Our target is Hfq, a bacterial RNA-binding protein that helps small regulatory RNAs pair with their messenger RNAs.

Here is its sequence: MKATYNIQDYFLNQLRKDSVPTTVFLISGYQLRGLIKSFDNFTVILESEGKQQLIYKHAISTFAPARNVTLYEQETETEEVTR

We start from an antibody Fv with these variable domains: VH: EVQLQESGPSLVKPSQTLSLTCSVTGDSITSGLWSWIRKFPGNKLEYMGYIHSERFTNYHPSLKSRISITRDTSKNQYYLQLNSVTTEDTATYYCASAVGDVWGAGTTVTVSS VL: DIVLTQSPATLSVTPGDSVSLSCRASQSVFPFFHWYQQKSHESPRLLIKYKNELVSGIPSRFSGSGSGTDFTLSINSVETEDFGMYFCQQTQHNSFTFGGGTKLEIK

Folding the sequences together gives this model.
């Protein structure tokens, strides 16, 4: 089995792990605000005011976190490219 | 460093449309939340609304029938239009980023005949 | 709409005093709660975001605390440049709202 880097999972996991306040923009135009508590391949659990909502990922347009997430580019940066 | 600057008229007649421009430098408006906020005489602040994209705007309910916030990403500017103004719309208008991390200097608009 | 009630409306202190400013929300807004300062003839300045995160460049004498509906801005040893208006803000609910403000003035 090989490990694969998934930008979506990394991004969401950082938001979850660090409890980053996040605005979720839905394709419908509706906007939700809360903390990412959990996610899988198809869904995201957003908690707001102690109440949870399950949101299907295909209904999500954009995540707007309160602060930037450090991308995992350091693994790709460790390869030295000589030219 | 991000900077915001408001521009537009300082005097608008009742029943006309107030139009303001916010010019943004040091960051792109294609991402993030871009807001209009006003301060009335007497130090009361009102959050008017924001734009994230043409599809994702959020307006104060009392203004929803007469407010429009739009943007022009090629100019890195966003705009406020407030229709049918009255003297009660006299205020200092600010543009601001995100959760108010950066504010413009503000522009005072008087609505008077 | 979420009402934010700030108290007191005016707080008169001597430089060097430590003070606390209160803001109460009509519904829970944690952690989407922020504090601003506005001095005369200046734009508002963000001090504390998301309840207790001190903004870069803001002196460490400022701190935020609270939970759910009750929030406090603390200033440890007030300095002369701290006098002015202080506003709380919630961004949890779609109609973002500000409190009515607390004026911090010299006694």
């Amino acid at each position: 089995m090989k490990a694969t880097y998934n930008i979506q999972d990394y991004f969401l996991n950082q938001l979850r792990k660090d409890s980053v306040p996040t605005t979720v923009f839905l394709i419908s135009g509706y906007q939700l605000r809360g903390l990412i508590k959990s996610f899988d391949n198809f869904t995201v659990i957003l908690e707001s005011e102690g109440k949870q909502q399950l949101i299907y990922k295909h209904a999500i347009s954009t995540f707007a976190p309160a602060r930037n997430v450090t991308l995992y580019e350091q693994e790709t940066e460790t390869e030295e490219v000589t030219r | 460093e991000v900077q915001l600057q408001e521009s537009g008229p300082s005097l608008v007649k009742p029943s006309q449309t107030l139009s303001l421009t916010c010019s943004v430098t040091g960051d792109s408006i294609t991402s993030g939340l871009w807001s209009w906020i006003r301060k009335f005489p007497g130090n009361k602040l009102e959050y008017m609304g924001y734009i994230h994209s043409e599809r994702f705007t959020n307006y104060h309910p009392s203004l929803k029938s007469r407010i429009s916030i739009t943007r022009d990403t090629s100019k890195n500017q966003y705009y406020l239009q407030l229709n049918s103004v009255t003297t009660e719309d006299t205020a200092t208008y600010y543009c601001a980023s995100a959760v108010g991390d950066v504010w413009g200097a503000g522009t005072t608009v008087t609505v008077s005949s | 709409d979420i009402v934010l009630t700030q108290s007191p409306a005016t707080l008169s202190v001597t430089p060097g005093d430590s003070v606390s400013l209160s803001c109460r929300a009509s519904q829970s807004v944690f952690p989407f709660f922020h504090w601003y300062q506005q001095k005369s003839h200046e734009s508002p300045r963000l001090l504390i975001k998301y309840k207790n995160e001190l903004v870069s460049g803001i002196p460490s004498r400022f701190s935020g605390s609270g939970s759910g509906t009750d929030f406090t801005l603390s200033i440890n040893s007030v300095e002369t440049e701290d006098f002015g208006m202080y506003f709380c803000q919630q961004t949890q609910h779609n109609s973002f709202t500000f409190g009515g403000g607390t004026k911090l003035e010299i006694k």

The site lies mostly on beta strands, which present Phe25, Gln31 and Arg33 among others, with Pro21, Ile27, Glu49, Ala66 and Arg67 in the surrounding loops. Antibody residues are marked HC for heavy chain or LC for light chain and numbered sequentially along each; unmarked residues belong to Hfq. Every structure and outcome here is a computer prediction, untested by experiment. The starting antibody is our first lead.

## Design 1: HC position 56

We begin with HC F56L, which scores far below the current lead. In CDR-H2, HC Phe56 lies against Phe25, Leu26, Gly29 and Ser61. With leucine, the model cannot place the antibody reliably. Leucine is still hydrophobic, so the patch probably needs the broad, flat ring.

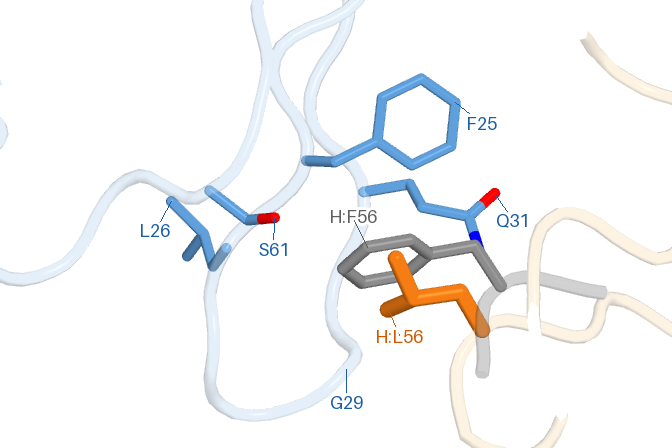
HC F56L near Hfq Phe25, Gly29 and Ser61, with the old side chain in gray, the new in orange and target residues in blue. The close-ups each come from a single predicted structure, whose polar contacts are dashed; only those that persist from model to model count as bonds in the text.

## Design 2: HC 33 and LC 32

Pairing HC L33Q with LC F32L also scores far below the lead. HC Leu33, in CDR-H1, only grazes Phe25, while LC Phe32, in CDR-L1, covers Pro21, Arg33 and Gly34. No dependable complex emerges. Losing the ring may matter, but either mutation could be responsible.

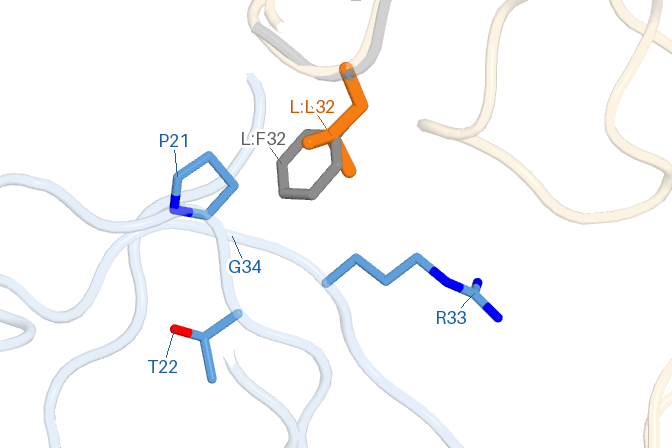
LC F32L, overlaid on the earlier design's pose, beside Pro21, Arg33 and Gly34.

## Design 3: LC positions 32 and 50

Next come LC F32W and LC Y50W, and the score falls well below the lead's. The original rings flank Pro21, with LC Tyr50 of CDR-L2 also reaching Ala66. Two tryptophans might crowd this shared space, though the pose is too uncertain to tell.

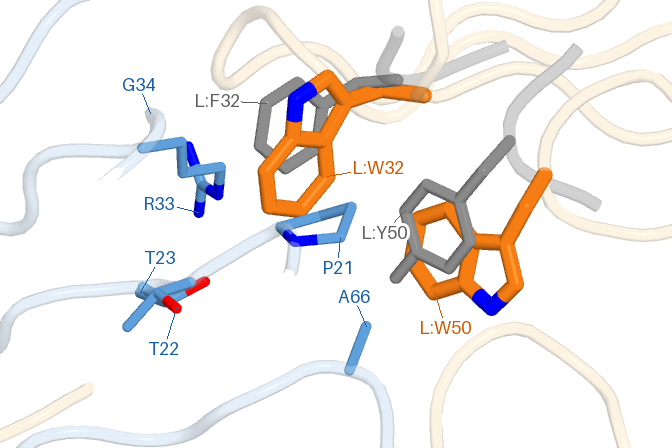
LC F32W and LC Y50W around Pro21, Arg33 and Ala66.

## Design 4: HC position 50

HC Y50E scores below the lead. This CDR-H2 tyrosine hydrogen-bonds to Gln31 and Arg33 and rests on Gln31. An acid might seem a natural partner for arginine, yet no clear pose results. Glutamate probably lacks the reach and ring surface to replace tyrosine.

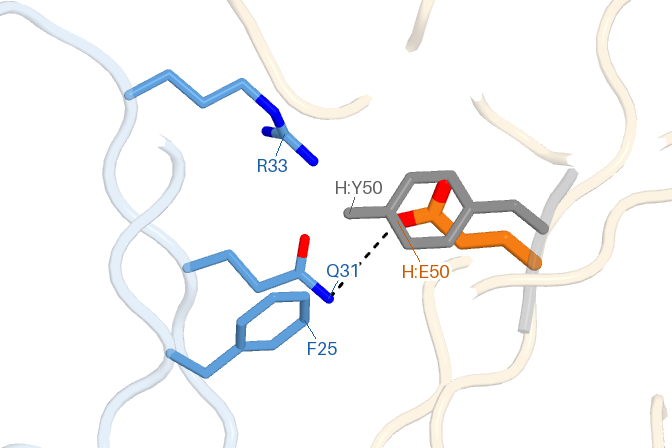
HC Y50E facing Gln31 and Arg33.

## Design 5: LC position 92

With LC Q92W, the design scores far below the lead. LC Gln92, in CDR-L3, hydrogen-bonds to Ser48 and the Arg33 backbone and leans on Glu49. Tryptophan leaves the docking unresolved, perhaps because its rigid bulk fits poorly where a flexible chain lay.

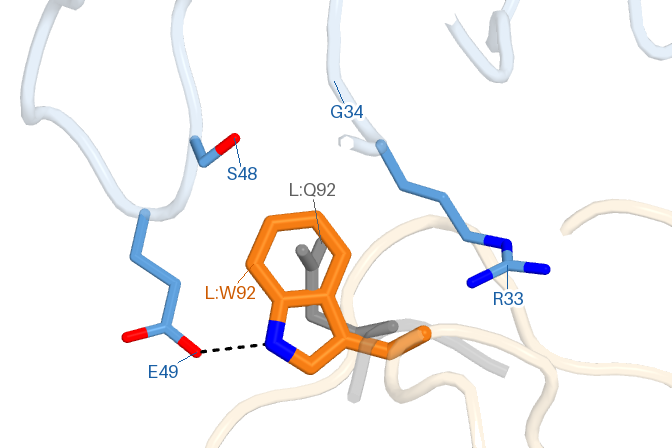
LC Q92W beside Arg33, Ser48 and Glu49.

## Design 6: HC 52 and LC 92

Combining HC H52L and LC Q92Y gives a score below the lead's. Leucine removes the CDR-H2 histidine ring that touches Phe25, and tyrosine puts a ring in place of the glutamine by Ser48. Without a trustworthy pose, we cannot separate their effects.

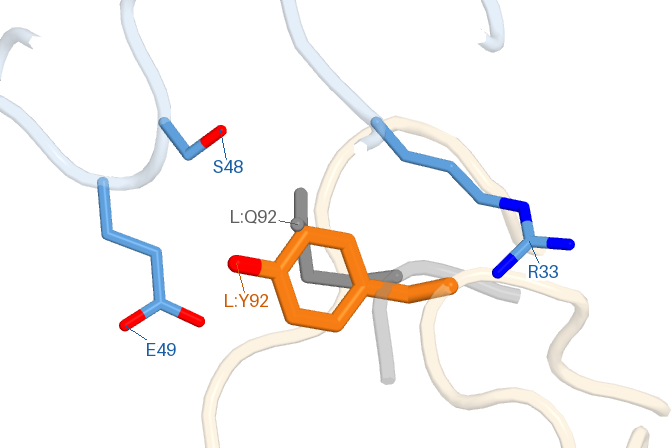
LC Q92Y near Arg33, Ser48 and Glu49.

## Design 7: HC 52 and LC 92

Now take HC H52P with LC Q92M: the pair scores far below the lead. Proline gives up histidine's ring against Phe25 and may distort CDR-H2, while methionine keeps roughly glutamine's shape without its polar amide. The placement is again uncertain, and so is the cause.

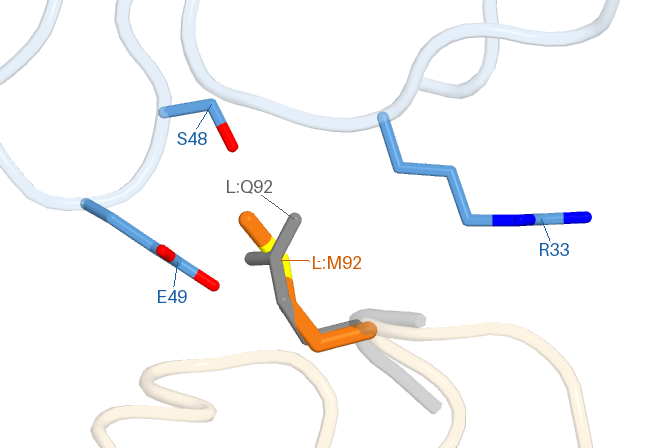
LC Q92M alongside Arg33, Ser48 and Glu49.

## Design 8: HC 33 and LC 32

HC L33I plus LC F32D lands far below the lead, with no settled pose. Isoleucine reshapes a side chain that hardly meets Phe25. Aspartate offers Arg33 an opposite charge but removes the ring over Pro21 and Gly34, which could be costly.

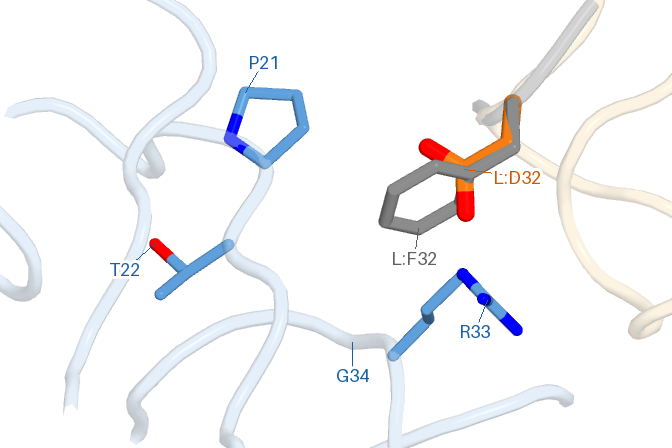
LC F32D, superimposed on the earlier design's pose, near Pro21, Arg33 and Gly34.

## Design 9: HC position 33

HC L33F, on its own, scores above the lead. Where leucine just brushed Phe25, phenylalanine packs against Thr23, Phe25 and Ala64. The longer, flatter side chain seems to fill spare room over the strands. This design becomes the current lead.

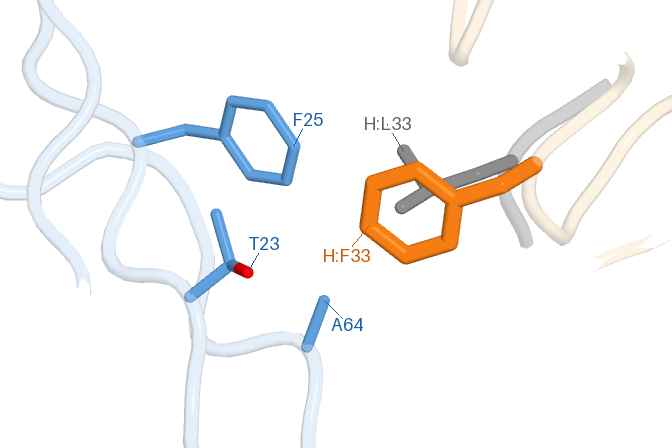
HC L33F with Thr23, Phe25 and Ala64.

## Design 10: HC 52 and LC 92

On that background, HC H52F and LC Q92M together score above the lead. HC Phe52 extends histidine's contact with Phe25 to Thr62 and Ala64. LC Met92 gives up the hydrogen bond to Ser48 but lies along Arg33, Ser48 and Glu49, and its backbone hydrogen-bonds to Arg33. LC Ser28 also picks up contact with Glu49.

Broader nonpolar packing may explain the gain, though neither mutation can take sole credit. Notice that this same methionine appeared in design 7, with a different partner and background. We carry both mutations forward.

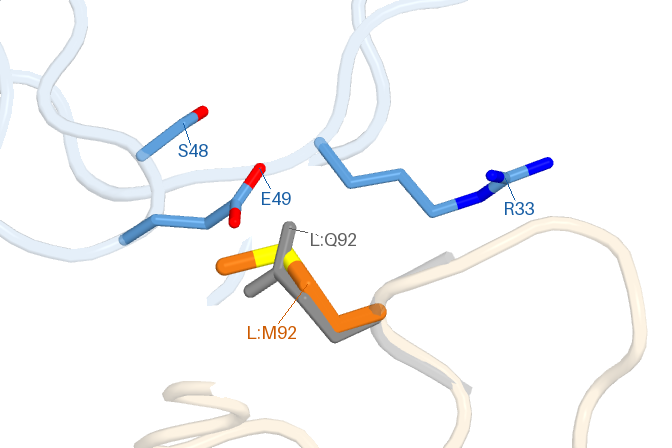
LC Q92M against Arg33, Ser48 and Glu49.

## Design 11: LC position 53

Adding LC E53W lifts the score above the lead's. The CDR-L2 glutamate formed a salt bridge with Arg67; tryptophan instead spreads across Pro21, Ala66 and Arg67. Exposed salt bridges compete with water, so covering these loop residues may be worth more than the charge pair. The tryptophan joins the lead.

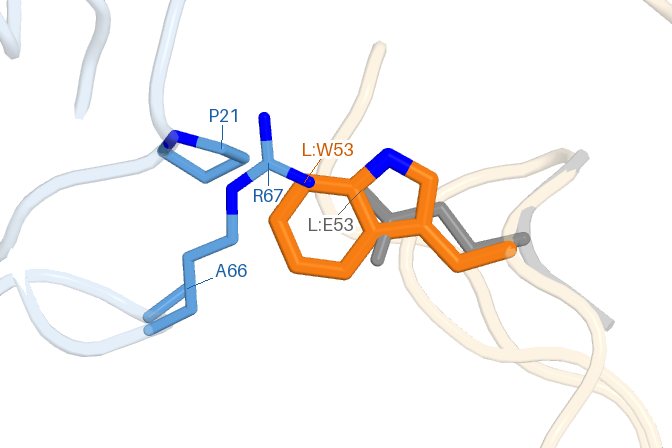
LC E53W next to Pro21, Ala66 and Arg67.

## Design 12: HC position 58

HC N58D scores below the current lead. The CDR-H2 asparagine makes only glancing contact with Gln31 and Arg33, whereas aspartate forms a salt bridge to Arg33. The contacts alone don't explain the drop, although stripping water from a charge can cost more than pairing it returns.

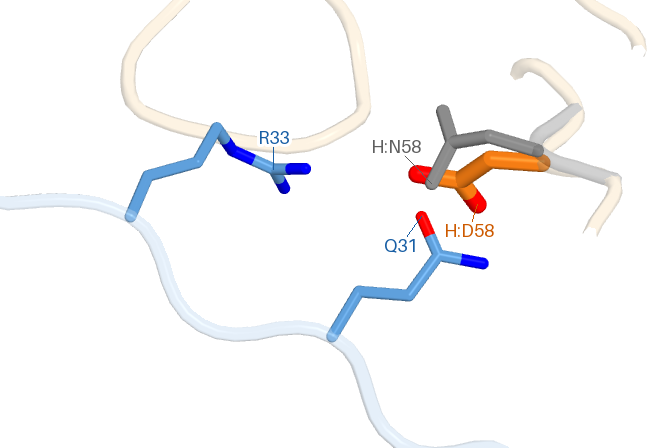
HC N58D near Gln31 and Arg33.

## Design 13: HC 33 and LC 32

Together, HC F33E and LC F32W score far below the lead. Glutamate still touches Phe25 but loses Thr23 and Ala64. Tryptophan keeps the contacts of LC Phe32 and adds Thr22. Elsewhere, LC His93 gains a hydrogen bond to Glu49, but LC Ser28 leaves Glu49, LC Pro31 leaves Leu35, and LC Met92 loses its backbone bond to Arg33. A charge beside Phe25 looks unfavorable, but the tryptophan may contribute too.

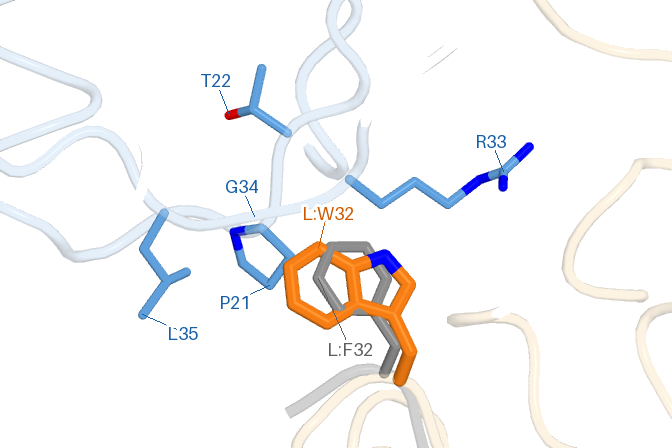
LC F32W among Pro21, Thr22, Arg33, Gly34 and Leu35.

## Design 14: HC position 33

Tried alone, HC F33I scores below the lead. Isoleucine makes no lasting contact with Hfq, where phenylalanine reached Thr23, Phe25 and Ala64. Hydrophobicity is apparently not enough without the ring's reach.

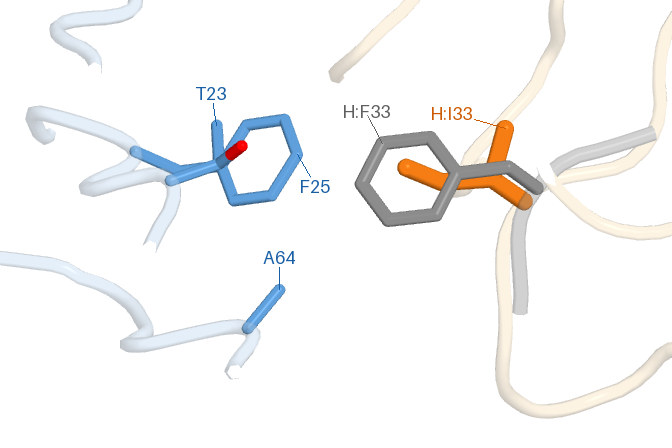
HC F33I opposite Thr23, Phe25 and Ala64.

## Design 15: HC position 33

HC F33S puts the score far below the lead's. Serine also lacks any stable contact with the target. In addition, HC Phe52 loses Ala64 and LC Pro31 loses Leu35, although LC His93 gains a hydrogen bond to Glu49. This suggests that the ring at HC 33 helps seat the wider interface.

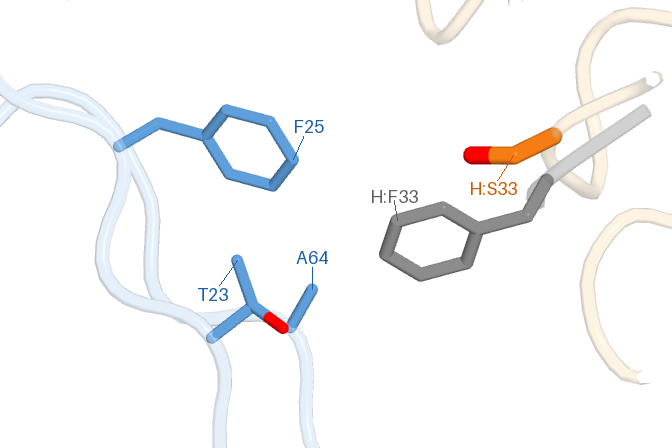
HC F33S near Thr23, Phe25 and Ala64.

## Design 16: HC position 52

For HC F52Y, the score is about level with the lead's. Tyrosine meets Phe25, Thr62 and Ala64 just as phenylalanine does, so the ring appears to do the work and the hydroxyl to add little. We keep phenylalanine.

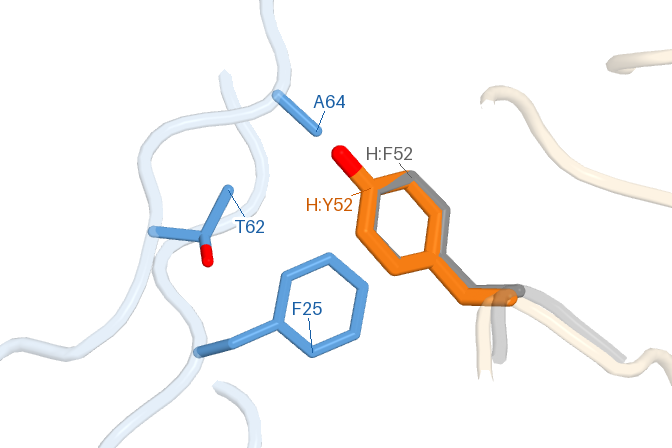
HC F52Y beside Phe25, Thr62 and Ala64.

## Design 17: HC position 50

HC Y50W scores far below the lead. Tryptophan packs against Phe25 and Gln31 but forfeits tyrosine's hydrogen bonds to Gln31 and Arg33. Here, a well-placed hydroxyl seems to matter more than extra aromatic surface.

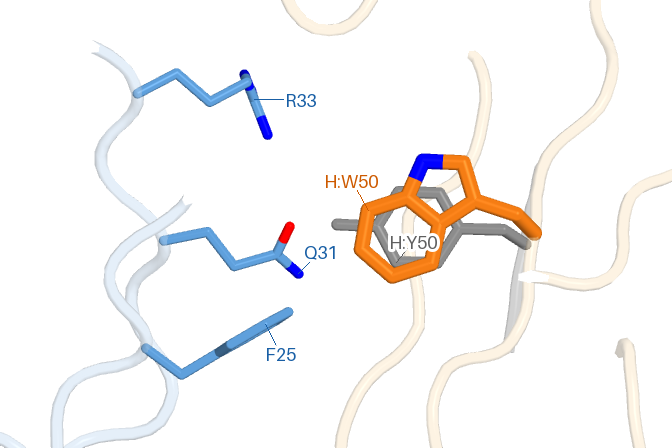
HC Y50W with Phe25, Gln31 and Arg33.

## Design 18: HC positions 50 and 52

The combination of HC Y50T and HC F52L scores well below the lead. Threonine has a hydroxyl but is probably too short to use it, and the bonds to Gln31 and Arg33 disappear. Leucine keeps Phe25 while losing Thr62 and Ala64. LC Pro31 and LC His93 also stop packing on Leu35 and Glu49, respectively. Either mutation, or both, could account for the fall.

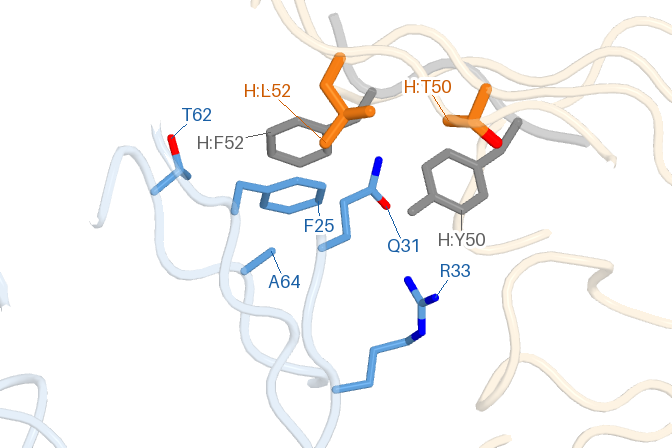
HC Y50T and HC F52L near Phe25, Gln31, Arg33, Thr62 and Ala64.

## What Hfq wants from a binder

The best overall is design 11, carrying HC L33F, HC H52F, LC Q92M and LC E53W. It scores far above the starting antibody, and its interface is predicted with confidence.

Its sequences are: VH: EVQLQESGPSLVKPSQTLSLTCSVTGDSITSGFWSWIRKFPGNKLEYMGYIFSERFTNYHPSLKSRISITRDTSKNQYYLQLNSVTTEDTATYYCASAVGDVWGAGTTVTVSS VL: DIVLTQSPATLSVTPGDSVSLSCRASQSVFPFFHWYQQKSHESPRLLIKYKNWLVSGIPSRFSGSGSGTDFTLSINSVETEDFGMYFCQQTMHNSFTFGGGTKLEIK

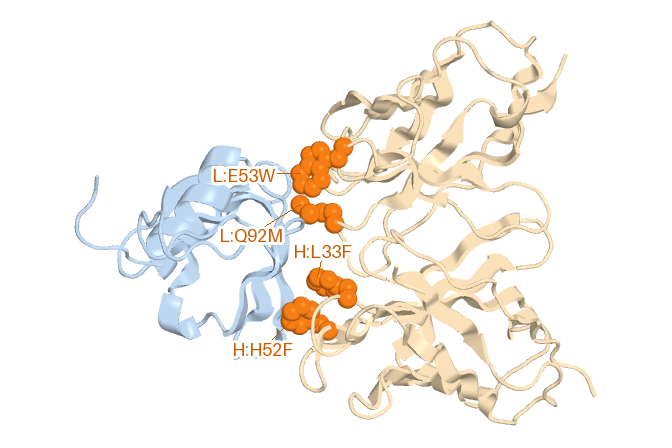
The final complex, with Hfq in pale blue, the antibody in pale orange and the side chains changed from the start as orange spheres.

The predictions favor aromatic rings around Phe25: phenylalanine at HC 33 and HC 56, and phenylalanine or tyrosine at HC 52. They favor tyrosine at HC 50 for its hydrogen bonds to Gln31 and Arg33. Nearby, the best design keeps the bonds from HC Arg55 to the Ile27 backbone and from the HC Thr57 backbone to Gln31.

On the light chain, the modelled preference is for tryptophan at LC 53, covering Pro21, Ala66 and Arg67. LC Phe32 and LC Tyr50 complete the cover over Pro21, though neither was varied alone. At LC 92, a slender, flexible chain appears suitable, with methionine supported only alongside HC Phe52.

The predictions argue against smaller side chains at HC 33 and HC 56, tryptophan at HC 50 or LC 92, and acids at HC 50 or HC 58 near Arg33. On this site, they favor well-fitted rings and preserved hydrogen bonds over added charge pairs.